# Substitutions in a minibinder against the rat caspase-1 CARD

The starting design was a helical minibinder of 93 residues, and the modelling could not settle how it sat on its target, the CARD domain of caspase-1 from Rattus norvegicus. All structures and binding effects here were computed rather than measured, so experiments might show otherwise.

Target sequence: MADKVLRAKRKQFINSVSVGTINGLLDELLEKRVLNQEEMDTIKLANITVMEKARDLCDHVTKKGPRASQMFITYICNEDCYLAEILELQS

Starting design: SNFFSIKSPNSKKDLQIAFKQALKKMRKDGIEIEPEVEEMLKFIDNDEIMDKVAKIYKKEERFRKMTAKAIKEGSASAVLRVFLLILKKIKHQ

In silico complex, binder last:
Amino acid sequence: MADKVLRAKRKQFINSVSVGTINGLLDELLEKRVLNQEEMDTIKLANITVMEKARDLCDHVTKKGPRASQMFITYICNEDCYLAEILELQS
Amino acid sequence: SNFFSIKSPNSKKDLQIAFKQALKKMRKDGIEIEPEVEEMLKFIDNDEIMDKVAKIYKKEERFRKMTAKAIKEGSASAVLRVFLLILKKIKHQ
Repeated sequence: MADKVLRAKRKQFINSVSVGTINGLLDELLEKRVLNQEEMDTIKLANITVMEKARDLCDHVTKKGPRASQMFITYICNEDCYLAEILELQS
Repeated sequence: SNFFSIKSPNSKKDLQIAFKQALKKMRKDGIEIEPEVEEMLKFIDNDEIMDKVAKIYKKEERFRKMTAKAIKEGSASAVLRVFLLILKKIKHQ
């Protein structure tokens, strides 16, 4: 299930993601109602470094379950092919 | 040794000292702070905002517990996270 995939790729995501992809994920997941404004604000503004934002974002989405995790993975595959390759999501 | 001078911040001045020490440590360590977060951190020097921060900090045990733990662990980012969470709470009041 997608949340188990995301959990397995957690460390690689945190260490490899760019701020641009984080911001794109936040915007997409807010638009799709996966995250609410409170969660978006916390992830974006109450985390100081890119890695802290990545950790908080990944953990929030994984906790929301398989559908949310699939939307996260789909975004990466469509919008950041380099990261998708690193995480082995395109095989 | 721990770079924080105050183990249990209680006053506005204690909080300003702790937050400034945390920021100094992050900059000394070369940790890049996101520009939007940098703008929020400037409010550490804003007296009116820090009055509101201190009120919320004193009112809510969770922030005091988070701060004490962060100071004990010597975590600059965790201390600054408390400030940012309180700022977010002020924005939504």

Each design was made from, and compared with, the best sequence up to that point, called the parent. All substitutions were in the binder.

## 1. S77R

When we introduced S77R, the prediction was looser binding. A small serine in helix 5 became a long, positively charged arginine. Neither version had a reliable placement on the target, so contacts could not explain the loss, and the starting design remained the parent.

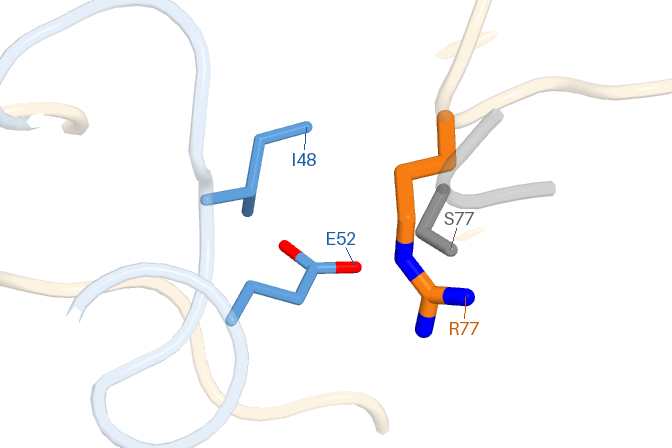
S77R is shown with the old side chain in gray, the new one in orange, and target residues I48 and E52 in blue. Each close-up shows one of several predicted models, with close polar atoms joined by dashes; the text counts only contacts that most of the models share.

## 2. S77A and H92Q

The computed binding call for S77A with H92Q was a probable loss. Both lay in helix 5, where one removed a hydroxyl and the other exchanged an imidazole ring for an amide. The complex remained uncertain, their effects could not be separated, and neither was kept.

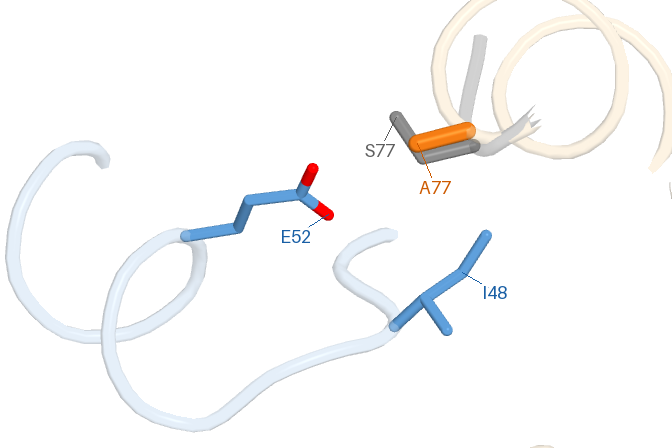
S77A is shown with target residues I48 and E52.

## 3. L84N

With the binder carrying L84N, its predicted affinity fell. Asparagine is more polar than leucine and less favorable in a helix, so it may have suited helix 5 poorly, though there were no dependable contacts to check this against. L84 stayed.

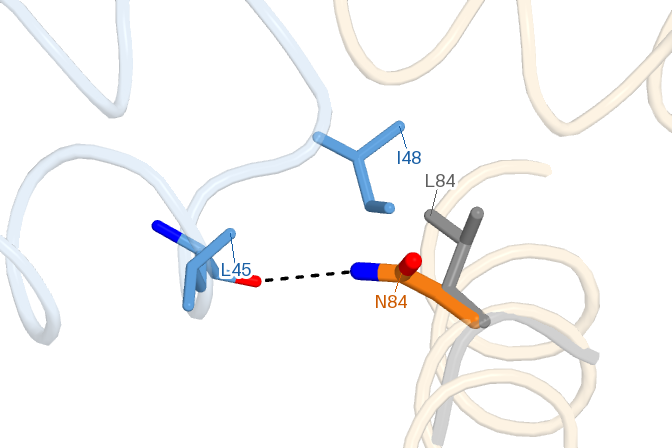
L84N is shown with target L45 and I48, with the old binder laid onto the new pose.

## 4. E36L

Introducing E36L gave looser modelled binding. The substitution replaced a negative charge on helix 2 with a hydrophobic side chain. With no trustworthy arrangement of the two proteins, the cause stayed open, and the parent kept E36.

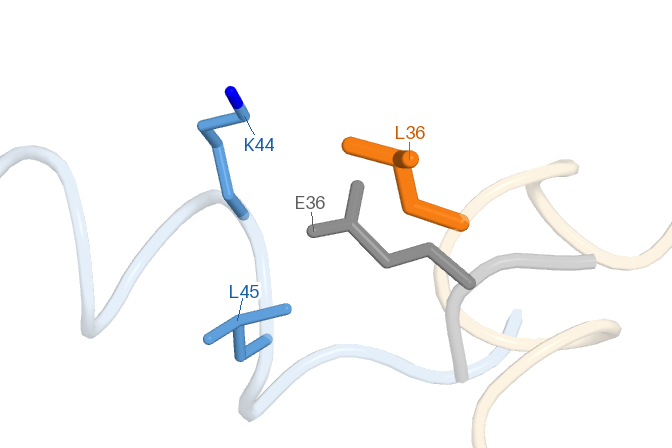
E36L is shown with target K44 and L45.

## 5. E34L

The prediction for E34L was a probable loss of binding. This glutamate-to-leucine exchange fell in a binder loop. The binder's position was unresolved before and after, leaving no contact to account for the result, and the leucine was not retained.

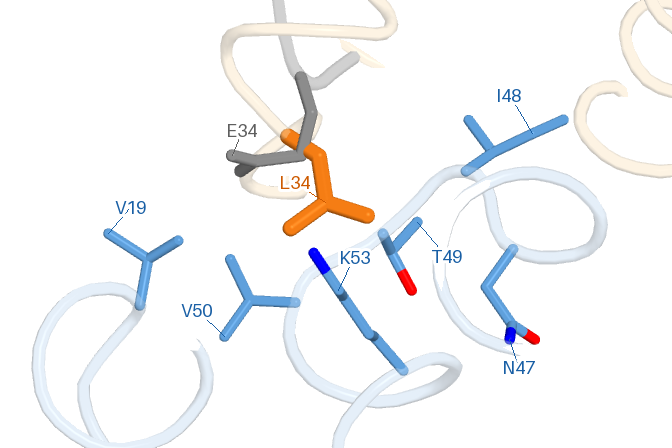
E34L is shown with target V19, N47, I48, T49, V50 and K53.

## 6. E34T

When the binder carried E34T, its expected affinity dropped. Threonine kept the loop position polar but shortened it and removed its charge. Both replacements for E34 had now given up the carboxylate, a possible common cause that the uncertain structures could not confirm. The parent was unchanged.

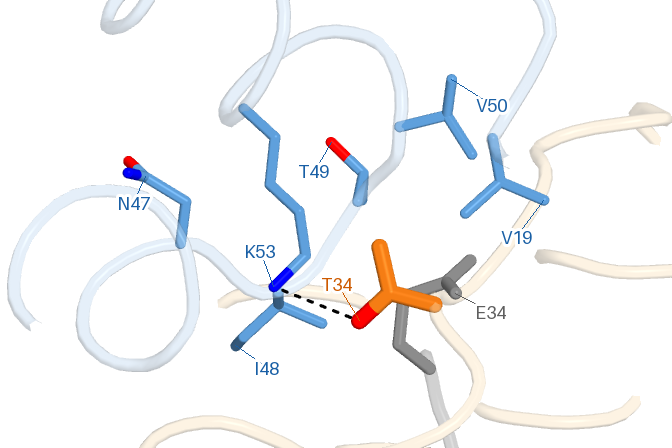
E34T is shown with target V19, N47 through V50, and K53.

## 7. L84Y and K88T

When we introduced L84Y and K88T together, predicted binding loosened. They placed a bulky aromatic ring and a small polar side chain about a turn apart on helix 5. No credible binding mode emerged, so the loss could not be traced to either, and both were dropped.

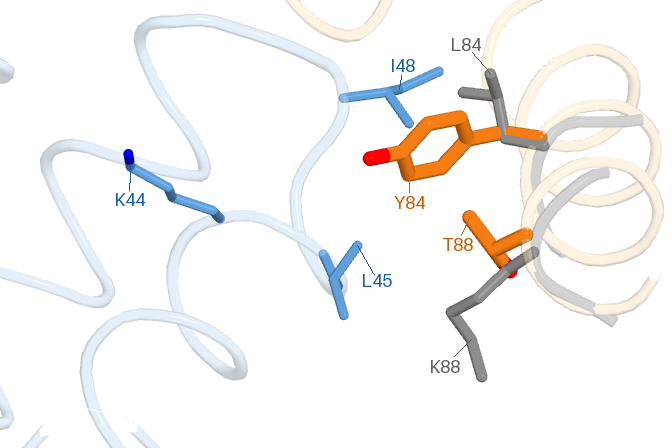
L84Y and K88T are shown with target K44, L45 and I48, with the old binder superimposed on the new pose.

## 8. S77A

The computed call for S77A alone was a loss of binding. Alanine generally favors helices, yet here it did worse than serine, as arginine had. The binder still lacked a settled position from which to read a reason, and S77 stayed.

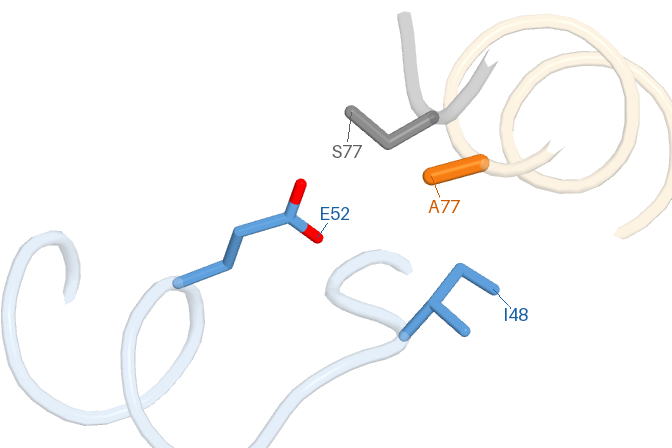
S77A is shown alongside target I48 and E52.

## 9. K88L

With K88L in the binder, predicted affinity rose sharply. Where the parent had no reliable placement, this design had a well-defined one, with L88 on helix 5 resting against target D41 and L45.

Those target residues lay a turn apart on one helix. Leucine plausibly gave the nonpolar side chain of target L45 a better partner than a flexible, charged lysine, even with an aspartate nearby. This design became the parent.

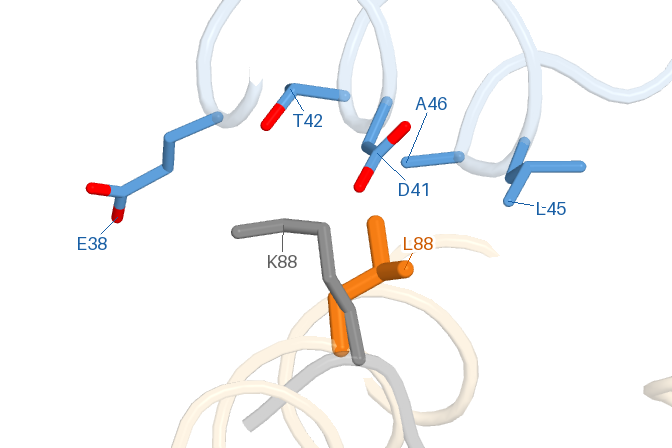
K88L is shown with target E38, D41, T42, L45 and A46.

## 10. E36R and M40R

Introducing E36R and M40R into helix 2 loosened modelled binding. In the parent, binder E36 lay against target L45 and formed a salt bridge with target K53. R36 still touched L45, but lost the bridge and brought its positive charge up against target K44. Binder R40 contacted L45 as methionine had.

Elsewhere, binder E34 traded contact with target T49 and V50 for contact with V19 and a salt bridge to K53. Binder R81 exchanged its salt bridge with target E52 for a hydrogen bond to the backbone of target A46. Charge repulsion may have contributed, but neither substitution was tested alone. Both were discarded.

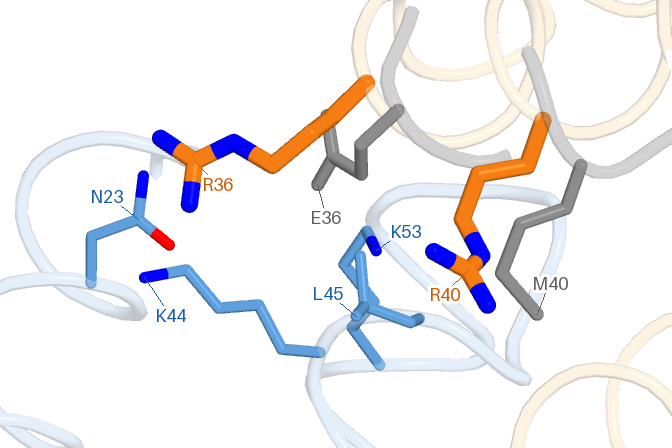
E36R and M40R are shown with target N23, K44, L45 and K53.

## 11. L84W

The predicted binding call for L84W was a large loss. Binder L84 had sat against target A46, and with tryptophan there the complex could no longer be placed reliably. The indole was probably too large for this close approach between helices. The parent kept L84.

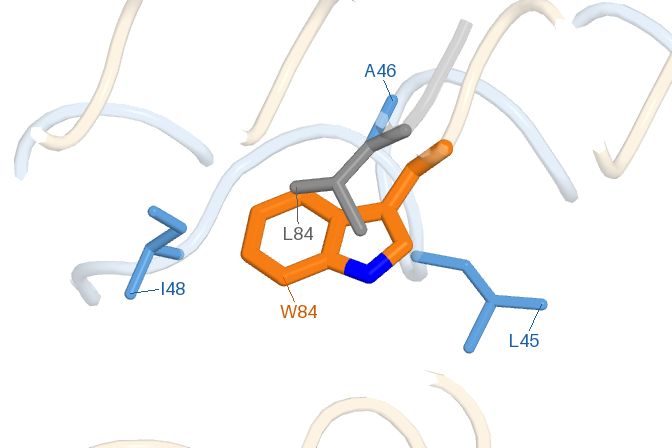
L84W is shown with target L45, A46 and I48.

## 12. H92Q

When the binder carried H92Q, its computed affinity probably fell. H92, at the end of helix 5, had touched target E38 and D41 and hydrogen-bonded to D41. Glutamine retained only the E38 contact, and binder L88 also lost touch with D41. A poorer hold on that aspartate may have outweighed a new salt bridge from binder E34 to target K53. H92 stayed.

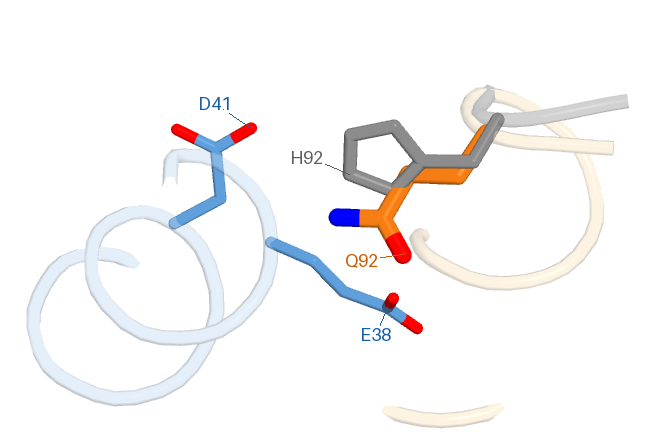
H92Q is shown with target E38 and D41.

## 13. V37E

When we introduced V37E, the model gave looser binding. Binder V37, on helix 2, had nestled against target L45 and I48. Glutamate kept those neighbors and added a salt bridge to target K53, while binder R81 gained contact with target A46 and a hydrogen bond to N47.

However, binder I33 lost contact with target I48, and binder E34 lost both its backbone hydrogen bond with I48 and its contact with target T49. A charge among hydrophobic side chains, together with the disturbed loop, likely cost more than the new bridge repaid. V37 was retained.

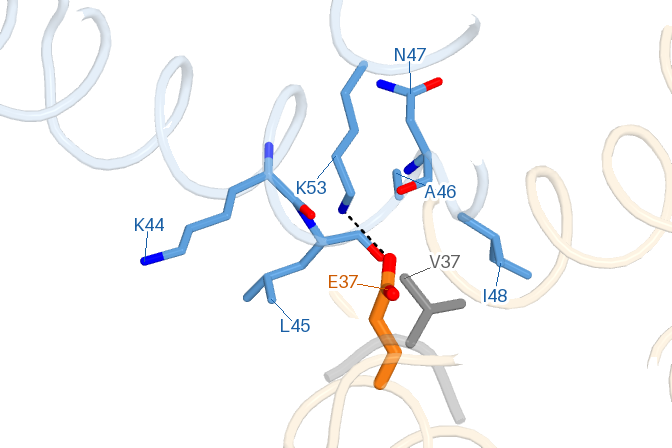
V37E is shown with target K44 through I48 and K53.

## 14. M40I and L88R

The modelled call for M40I with L88R was a loss of binding. On helix 2, I40 met target L45 as methionine had. On helix 5, R88 kept leucine's contacts with target D41 and L45 and added a salt bridge to D41. Binder E34 also gained a bridge to target K53, but binder H92 lost its hydrogen bond to D41.

Arginine may have competed with the histidine while covering L45 less well, although a contribution from M40I could not be excluded. Neither was carried forward.

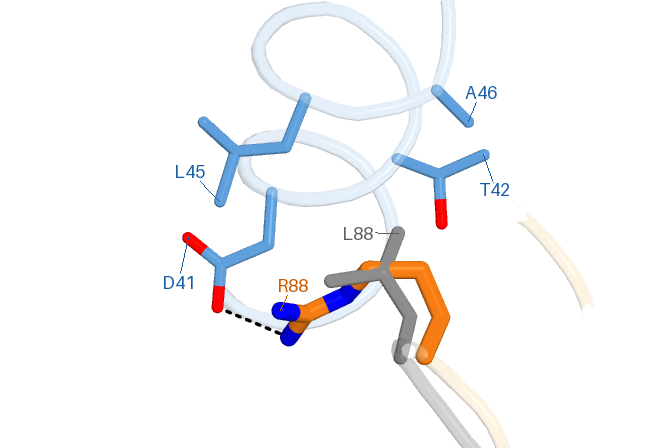
L88R is shown with target D41, T42, L45 and A46.

## 15. L88I

With the binder carrying L88I, its predicted affinity rose. Isoleucine preserved the contacts with target D41 and L45 and also reached A46, while binder H92 gained contact with target Q37. Leucine and isoleucine are the same size and both hydrophobic, so the gain probably came from shape, with branching nearer the backbone fitting this helix face better. This design became the parent.

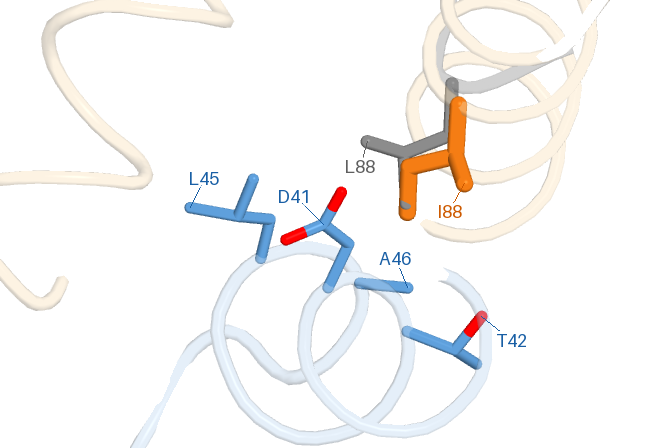
L88I is shown with target D41, T42, L45 and A46.

## 16. E34L

Introducing E34L into this parent left predicted binding about steady. Binder E34 had made a backbone-to-backbone hydrogen bond with target I48, touched T49, V50 and K53, and formed a salt bridge with K53. Leucine kept all but the bridge and added packing against I48, while binder E36 lost contact with target K44.

Nonpolar contact may have offset the lost charge pair. The same substitution had probably hurt the starting design, so its effect appeared to depend on the surrounding interface. It was not adopted.

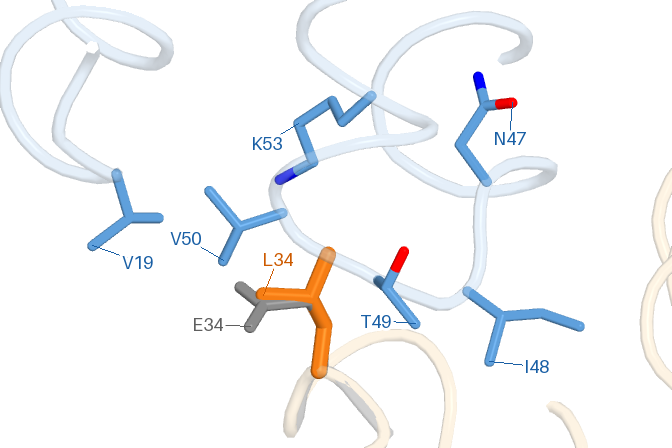
E34L is shown with target V19, N47 through V50, and K53.

## 17. L84F

The computed binding call for L84F was a loss. Phenylalanine kept leucine's contact with target A46 and extended to I48. Meanwhile binder I33 came away from I48, and binder E34 lost its backbone hydrogen bond with I48 and its contact with target T49.

The ring may have crowded out the binder loop, which shed the same contacts as with V37E. Excess bulk would also fit the tryptophan and tyrosine designs, while the asparagine result suggested that a polar residue was no remedy. L84 stayed.

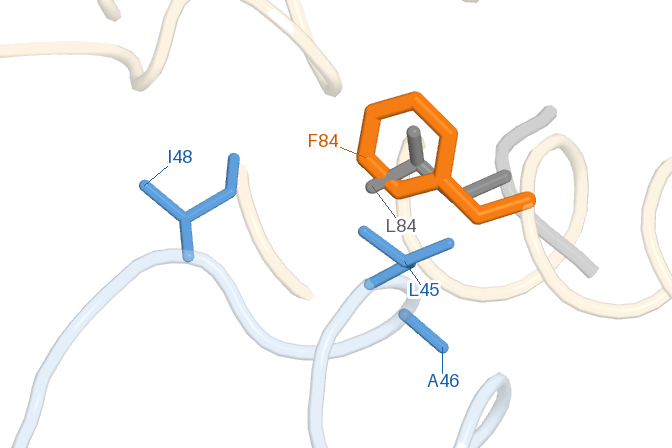
L84F is shown with target L45, A46 and I48.

## 18. I31V and M40Q

When the binder carried I31V and M40Q, its expected affinity rose slightly. In the binder loop, I31 had only grazed target T49, and valine lightly brushed both I48 and T49. On helix 2, Q40 lay against target L45 as methionine had, and elsewhere binder K91 gained packing against target D41. These small shifts did not clearly explain the gain or assign it to either substitution. Both were kept.

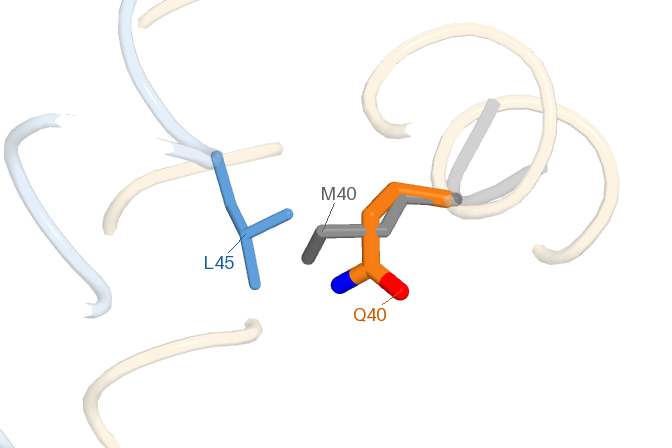
M40Q is shown with target L45.

## The final design

Design 18 ranked best overall, with a confidently modelled interface and far better predicted binding than the start. It differed from the starting design by I31V, M40Q and K88I, the last reached by way of leucine.

Final sequence: SNFFSIKSPNSKKDLQIAFKQALKKMRKDGVEIEPEVEEQLKFIDNDEIMDKVAKIYKKEERFRKMTAKAIKEGSASAVLRVFLLILIKIKHQ

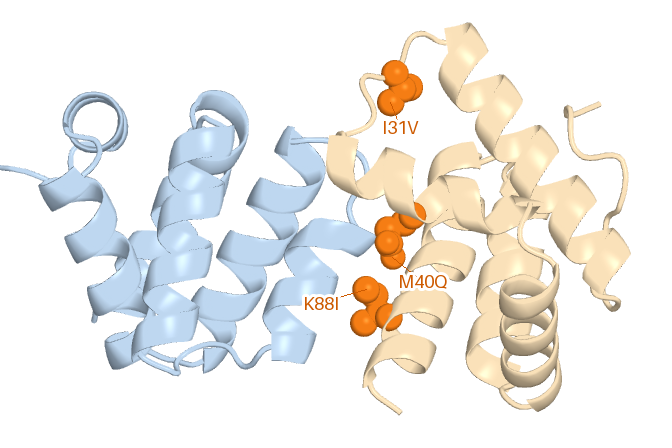
The whole final complex is shown with the target in pale blue, the binder in pale orange, and side chains that differ from the start as orange spheres.

## What this target wants from a binder

The predictions favored medium-sized aliphatic side chains over target L45, A46 and I48. Binder position 88 had the clearest effect: leucine was far better than lysine, and isoleucine was better still, lying against target D41, T42 and L45 in the final complex. Binder L84 and L85 covered A46, and leucine outranked every alternative tried at 84. Binder V37 spanned L45 and I48, with E36 and Q40 also meeting L45. Binder M26, I33 and L80 surrounded I48, although they, like L85, were never varied.

Around that patch, the favored design placed complementary polar groups. Binder E34 and E36 paired with target K53, binder R81 with target E52, and binder K91 and H92 with target D41. Histidine was probably preferable to glutamine at 92. Position 34 tolerated leucine in a well-placed binder, where its backbone hydrogen bond to target I48 survived. Serine was preferred at binder position 77, though only tested in the starting design.

The predictions disfavored aromatic rings or asparagine at binder position 84, glutamate at 37, and the designs that replaced E36 or had a positive charge at 88. A new salt bridge did not ensure better predicted binding when existing hydrogen bonds or packing were lost. The best-ranked design combined close aliphatic packing on the target helix with a binder loop that stayed seated against target I48 and T49.